# Mutating a nanobody against a plasmid stabilization protein

How can a binder cover greasy side chains while also satisfying the charges and exposed backbone beside them? That was the problem posed by this site on a plasmid stabilization system protein from Bacteria candidate phyla. Every structure and outcome here was computed from a model of the interface, and none was measured.

Target sequence: MRESKSVEYSNQFTKQLKKASIKIKKAFLRRRQLFIQNPQHPLLKNHSLVGELAGLSSFNVTGDWRAVFKEEINKITFVALGTHSQLYR

Starting nanobody: QVQLVESGGGSVQAGGSLRLSCAASGSISSFLFMAWFRQAPGKGREGVAVINKSPNYADAVKGRFTISQDNAKNTLYLQMNSLKPEDTAMYYCAATKYLPLGGRLLLAESYQYWGQGTQVTVSS

In silico complex, binder last:
């Protein structure tokens, strides 16, 4: 429970975050902190992805923006950031 | 620099089996997705199978082919059973560290790293 996982960011995610508006950057940081403290918090709508994206998960950042991540035993890697339509189409 | 090397191709009669291997120079756990593609003469590269946690297959091979990986051996596999003449192609191993935005994982444009291929020939 109190044991933290390491958090990593893919190059793709980092570029997407750098391009995002300040509103989205701040929202992501708040939701990441919430995710670290309580990954099942209702605001996150954290869920596993299906189909070809099985093995990845996402949580809500704000509006239709999502953060996509891969969760391993000791590590979370954020792999993509974008709107629902940008990520999934 | 990442290098992918396929092996295990060859000639078999229809109904036969082959197992392809793809050895990676770096850790395969660093990839987000790995896949097998194939290219028949006069055609483009088409996706065959992709794996992350769960496999996904092209309809043409579903139930006959199995993709798997062994992280300890740093190797991706494709078990091909019930082979048909239409499976004749050059088979390629592919990998990516990126999530393809709006794209499909069985599309060649979604992959950054490619092997040189191994030939599979299925005679009737």
């Amino acid at each position: 429970m109190r044991e933290s996982k390491s958090v990593e960011y893919s190059n793709q995610f980092t570029k997407q975050l750098k391009k995002a508006s300040i509103k989205i950057k701040k929202a992501f940081l708040r939701r990441r902190q919430l995710f670290i403290q309580n990954p099942q918090h209702p605001l996150l709508k954290n869920h596993s992805l299906v189909g070809e994206l099985a093995g990845l998960s996402s949580f809500n950042v704000t509006g239709d923006w999502r953060a996509v991540f891969k969760e391993e035993i000791n590590k979370i890697t954020f792999v993509a950031l974008g709107t629902h339509s940008q990520l999934y189409r | 620099q990442v290098q992918l090397v396929e092996s295990g191709g060859g000639s078999v009669q229809a109904g036969g089996s082959l197992r392809l291997s793809c050895a990676a120079s770096g850790s395969i756990s660093s990839f987000l997705f790995m896949a097998w593609f194939r290219q028949a003469p006069g055609k483009g590269r088409e996706g065959v199978a992709v794996i992350n946690k769960s496999p996904n297959y092209a309809d043409a091979v579903k139930g006959r082919f199995t993709i798997s990986q062994d992280n300890a051996k740093n190797t991706l596999y494709l078990q091909m059973n019930s082979l048909k003449p239409e499976d004749t192609a050059m088979y390629y191993c592919a990998a990516t560290k990126y999530l393809p935005l709006g794209g499909r994982l069985l599309l060649a444009e979604s992959y950054q790293y490619w092997g040189q291929g191994t030939q599979v020939t299925v005679s009737s």

Numbering is sequential along each chain, and residues belong to the nanobody unless marked as the target's. Initially, CDR1 lay against target V79, CDR2 met the loop around target E52, and CDR3 reached target Q12, E52, A80 and L87. Each trial was compared with the template, the best design so far, and mutations were carried forward only where stated.

## Trial 1: F33E

F33 in CDR1, which grazed target E52, L53 and L56, was changed to E. Predicted binding was greatly reduced, and the variant could not be placed with confidence. A carboxylate was probably ill suited to a spot between leucines and another acid.

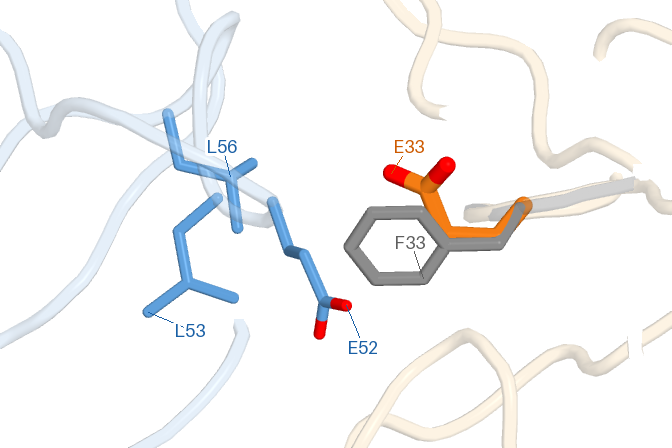
F33E laid onto the earlier pose, with the old side chain gray, the new one orange and target E52, L53 and L56 blue. In every panel, a dashed line is a polar contact in that particular model; the description keeps to bonds found in a majority of the models.

## Trial 2: Y98D

The mutation was Y to D at position 98, where the CDR3 tyrosine rested against target Q12. The predicted effect was positive, and D98 entered the template. It still touched Q12, while L105 lost its backbone hydrogen bond to target E52, so the contacts did not explain the gain.

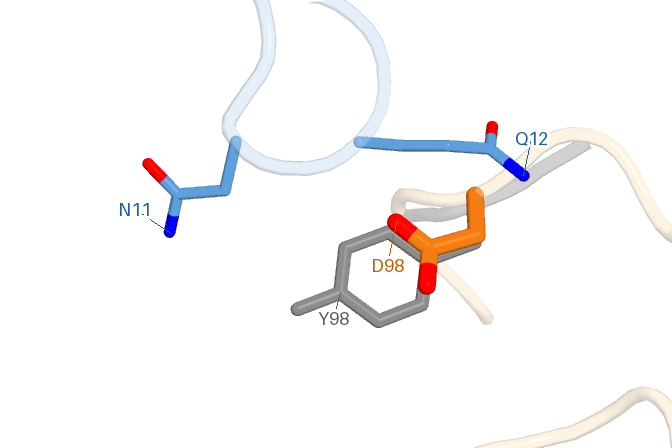
Y98D beside target N11 and Q12.

## Trial 3: L32V and F33T

In CDR1, L to V at position 32 was paired with F to T at position 33. The leucine had leaned on target V79, and the phenylalanine had skimmed target E52, L53 and L56. The modelled interaction got much weaker. V32 still reached V79, but T33 found no stable partner. New CDR2 contacts apparently could not offset the lost hydrophobic bulk.

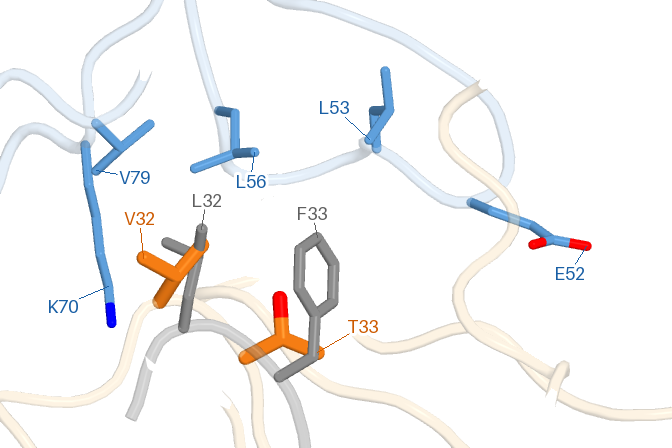
L32V and F33T near target L53, L56 and V79.

## Trial 4: L32T and G103D

L32, the partner of target V79, became T, while G103 in CDR3, lightly touching target E52 and L87, became D. The pair ranked far worse and gave no reliable pose. Either polarity beside V79 or an acid near E52 could have been responsible.

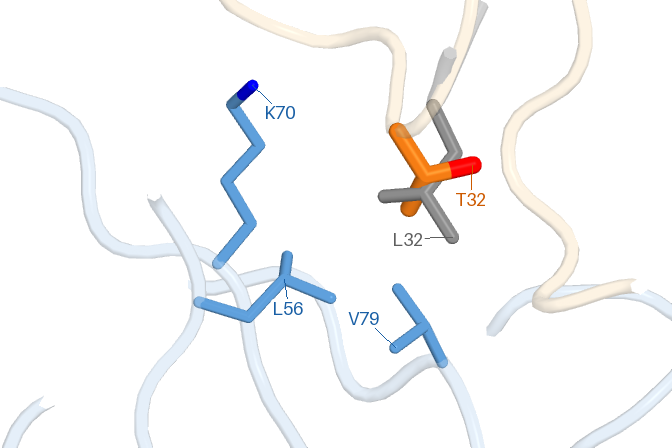
L32T near target L56, K70 and V79.

## Trial 5: G102W

This trial changed G to W at position 102, whose CDR3 backbone hydrogen-bonded to that of target L87. The mutation was predicted to destabilize the complex. The bond survived and the ring met target R89, so the cost may have lain in restricting a flexible loop.

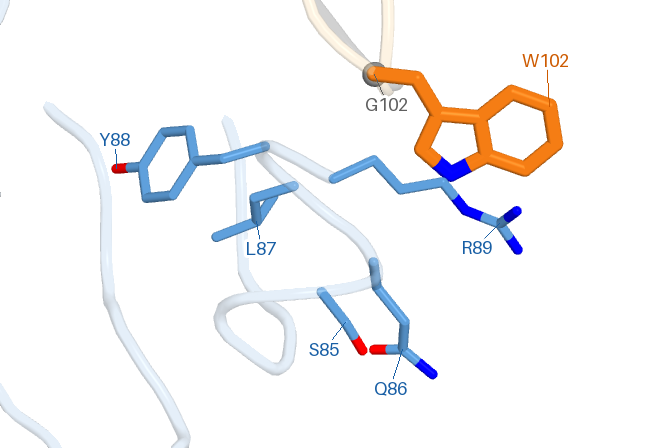
G102W beside target L87, Y88 and R89.

## Trial 6: L32W and G102L

L32, against target V79, became W, and G102, backbone-bonded to target L87, became L. The predicted effect was strongly negative. No trustworthy pose emerged, leaving crowding at either position only a possible explanation.

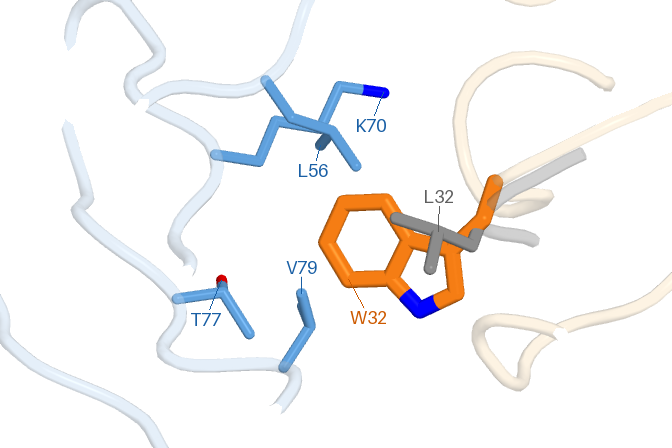
L32W near target L56, T77 and V79.

## Trial 7: N56H and L106R

N to H at position 56 altered a CDR2 residue lying against target E52. L to R at position 106 altered a CDR3 residue with no steady partner. Predicted binding was improved, and both joined the template. H56 packed against target G51 and E52 and hydrogen-bonded to the G51 backbone, while R106 formed a salt bridge with E52. Either polar contact could have helped.

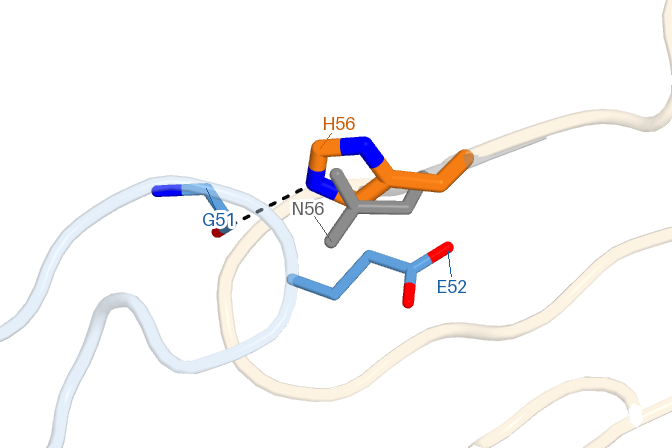
N56H beside target G51 and E52.

## Trial 8: N52R and R104N

N52 in CDR2, hydrogen-bonded to the backbone of target A54, became R. R104 in CDR3, near the similarly charged target R89, became N. This variant ranked worse. R52 bonded to the backbone of target A54 and G55 but approached target K70, N104 had no lasting contact, and G102 lost its bond. One charge repulsion may have replaced another.

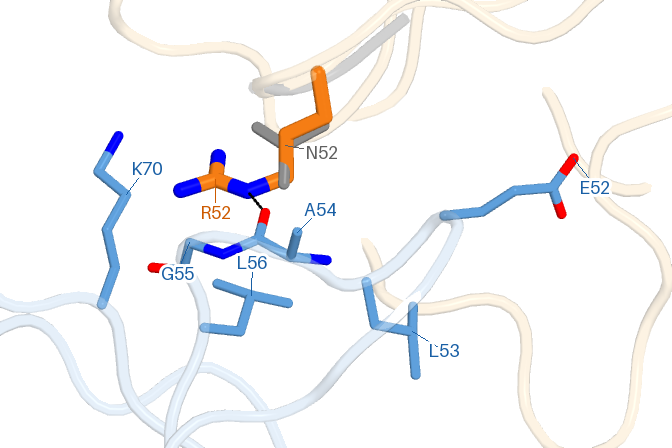
N52R near target A54, G55 and K70.

## Trial 9: F33P and K53L

F33, now packed against target L53, was changed to P, and K53 in CDR2, against target A54 and G55, to L. The modelled interaction got weaker. The proline lost touch, and the new leucine met target G55 and K70. S30 and F31 gained contacts while L32 left target V79, suggesting an unfavorable shift of CDR1.

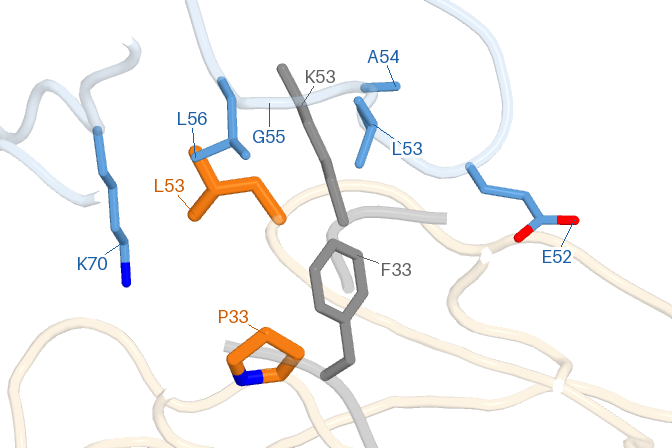
F33P and K53L near target L53, G55 and K70.

## Trial 10: S54N and H56T

In CDR2, S54 became N and H56 became T. The serine had brushed target G51 and A54, and the histidine had engaged target G51 and E52. Predicted binding was essentially unchanged, so the template stayed. T56 still touched E52, and N54 took over the hydrogen bond to the G51 backbone, plausibly an even exchange.

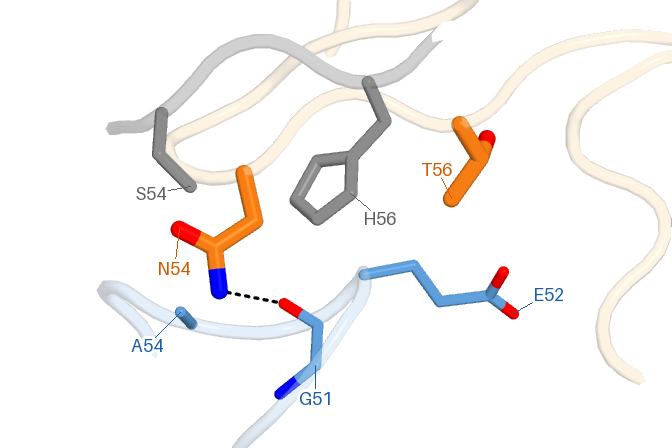
S54N and H56T near target G51, E52 and A54.

## Trial 11: L99I and L105I

CDR3 was changed from L to I at positions 99 and 105. L99 had touched target V68 and A80, its backbone bonded to target Q12, and L105 had touched target E52. The predicted effect was negative. I99 traded A80 for target L56 and V79, while I105 stayed on E52. Branching nearer the backbone perhaps fitted less well.

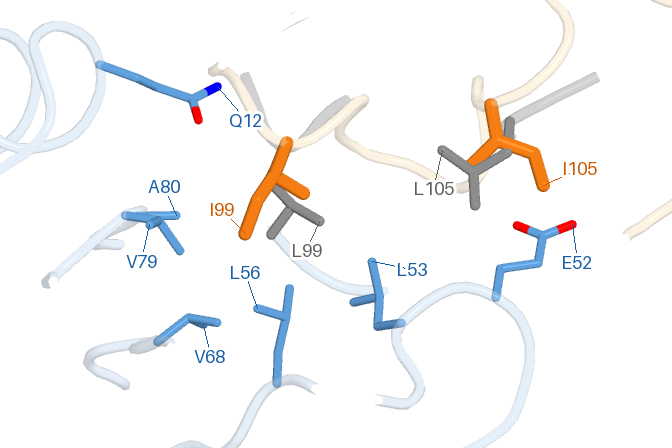
L99I and L105I near target E52, L56, V68 and V79.

## Trial 12: L99F and R104N

L99, against target V68 and A80, became F, and R104, near target R89, became N. Together they were predicted to stabilize the complex and were carried forward. F99 kept the leucine's contacts and added target L53, L56, L87 and Y88, while N104 had no steady partner. The backbone bond to L87 passed from G102 to G103. Fuller hydrophobic packing probably helped, though relieved repulsion may also have contributed.

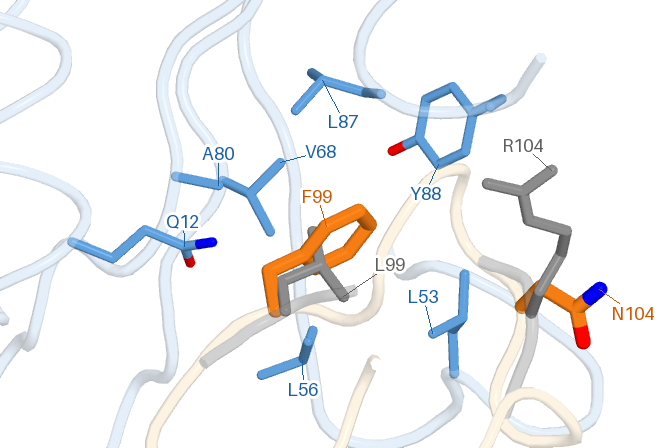
L99F and R104N, with target L53, L56, V68, L87 and Y88.

## Trial 13: G103Q and L105D

G to Q at position 103 accompanied L to D at position 105. The glycine had held the backbone of target L87, and the leucine had covered target E52 and L53. Predicted binding fell sharply. Q103 met target L53 and Y88, returning the backbone bond to G102, and D105 sat close to E52. Repulsion between the acids and a rearranged loop were both plausible causes.

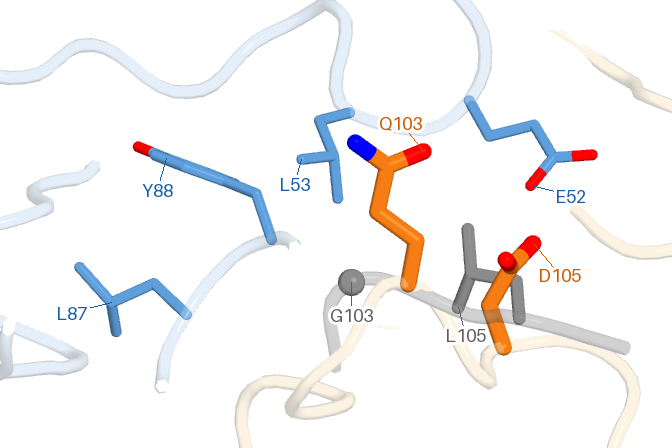
G103Q and L105D near target E52, L53 and L87.

## Trial 14: F33R and K53N

F33, packed against target L53 and L56, became R, while K53, against target A54 and G55, became N. The design ranked much worse. N53 preserved its contacts, but R33 only grazed the leucines, and G103 lost its backbone bond. Losing the aromatic ring was a likely contributor.

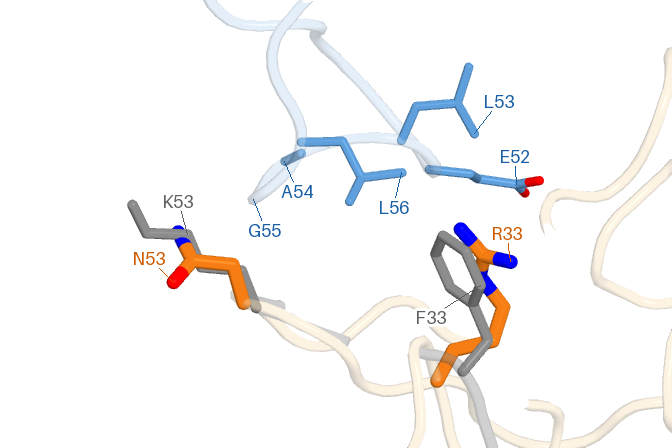
F33R and K53N near target L53, A54, G55 and L56.

## Trial 15: L107G

The mutation was L to G at position 107, a CDR3 site without steady target contact. The modelled interaction weakened. G107 also had no partner, but G103 lost its bond to target L87, which L101 now touched. The leucine may have supported the loop's shape.

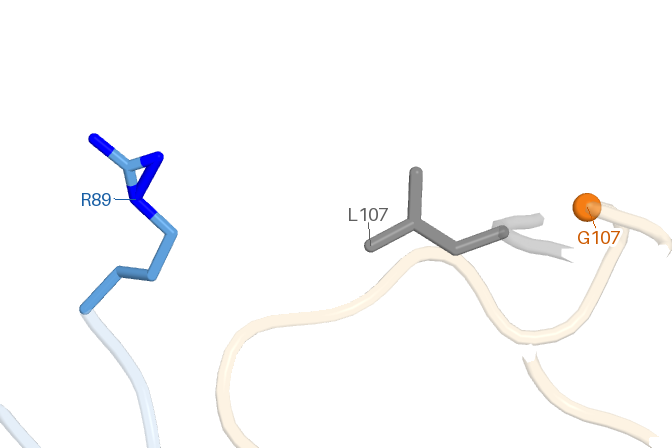
L107G shown with target R89.

## Trial 16: L32Y

L to Y at position 32 again altered the partner of target V79. It was predicted to destabilize the complex severely. Y32 kept V79 and also reached target S10, so the contacts offered no explanation, though the site may specifically suit leucine's shape.

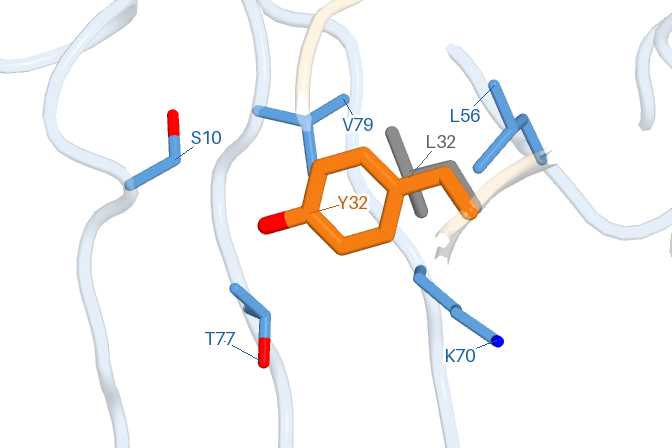
L32Y near target S10, L56 and V79.

## Trial 17: P100W and R106M

In CDR3, P100, resting on target L53, became W, and R106, salt-bridged to target E52, became M. The predicted effect was heavily negative. W100 still met L53, but M106 disengaged and F99 lost target Y88. Both the missing partner for E52 and disturbed packing may have mattered.

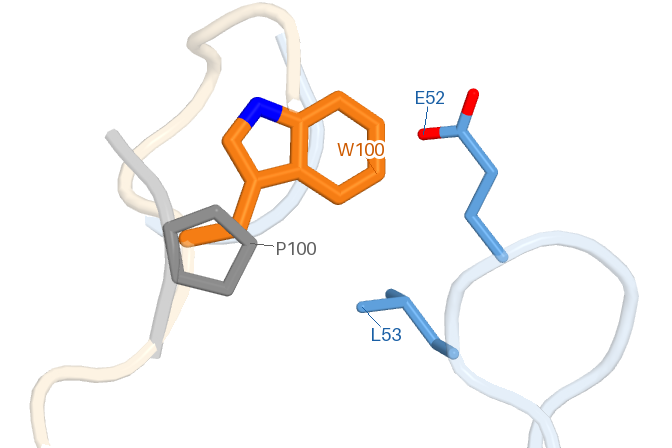
P100W beside target E52 and L53.

## Trial 18: F99V and G102L

F99, nestled among the target's hydrophobic residues, became V, and G102, grazing target L87, Y88 and R89, became L. Predicted binding was much reduced. V99 packed only against target V79 and A80, L102 met R89, and G103 lost its bond. Valine probably left the hollow underfilled, although position 102 had already proved sensitive.

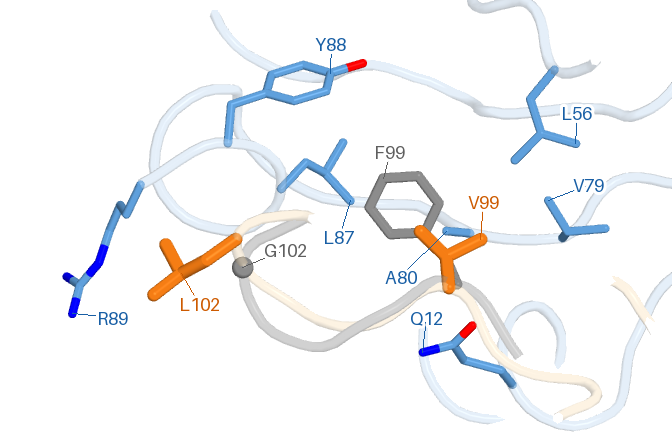
F99V and G102L near target V79, A80 and R89.

## Trial 19: L105P and R106Y

L to P at position 105 came with R to Y at position 106. The leucine had covered target E52 and L53, and the arginine had formed a salt bridge with E52. The modelled interaction got stronger, and both were kept. Both new residues packed against E52, Y106 hydrogen-bonded to it, and G102 gained a backbone bond to target R89. Proline may have steadied the loop while tyrosine satisfied the acid.

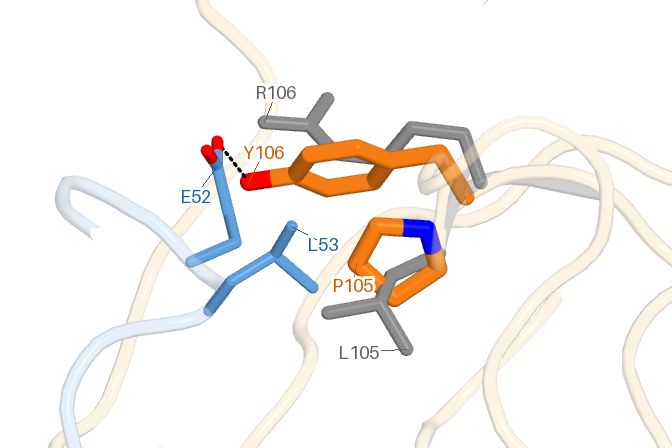
L105P and R106Y beside target E52 and L53.

## The resulting design

The design from trial 19 was the best overall, ranking far better than the start with a confidently predicted interface. It carried H56, D98, F99, N104, P105 and Y106.

Final nanobody: QVQLVESGGGSVQAGGSLRLSCAASGSISSFLFMAWFRQAPGKGREGVAVINKSPHYADAVKGRFTISQDNAKNTLYLQMNSLKPEDTAMYYCAATKDFPLGGNPYLAESYQYWGQGTQVTVSS

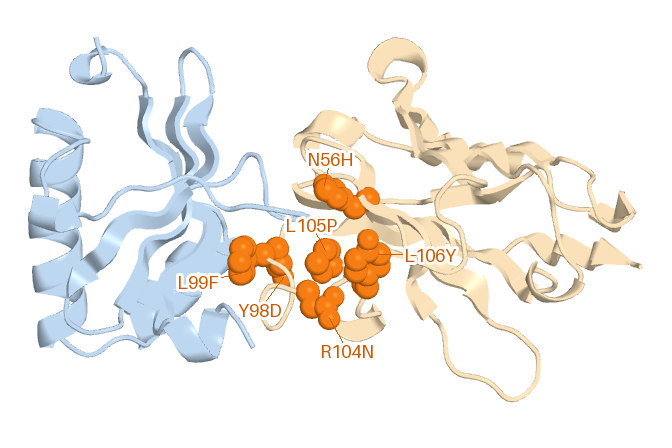
The final complex, with the target pale blue, the binder pale orange and side chains differing from the start as orange spheres.

## What this target wants from a binder

The predictions favored hydrophobic packing bordered by hydrogen bonds. F99 supplied an aromatic ring among target L53, L56, V68, A80, L87 and Y88, while L32 covered target V79 and both F33 and P100 covered target L53. Around them, designs did well with N52 bonding to the backbone of target A54, position 54 or 56 to that of target G51, and R or Y at position 106 to the side chain of target E52. Paired mutations left many individual contributions uncertain.

The models also favored D over Y at position 98, glycines at 102 and 103 for pairing with the target backbone, and leucine over glycine at 107. They disfavored replacing L32 or F33, small or β-branched residues at 99, acids near target E52, and designs placing an arginine beside target K70.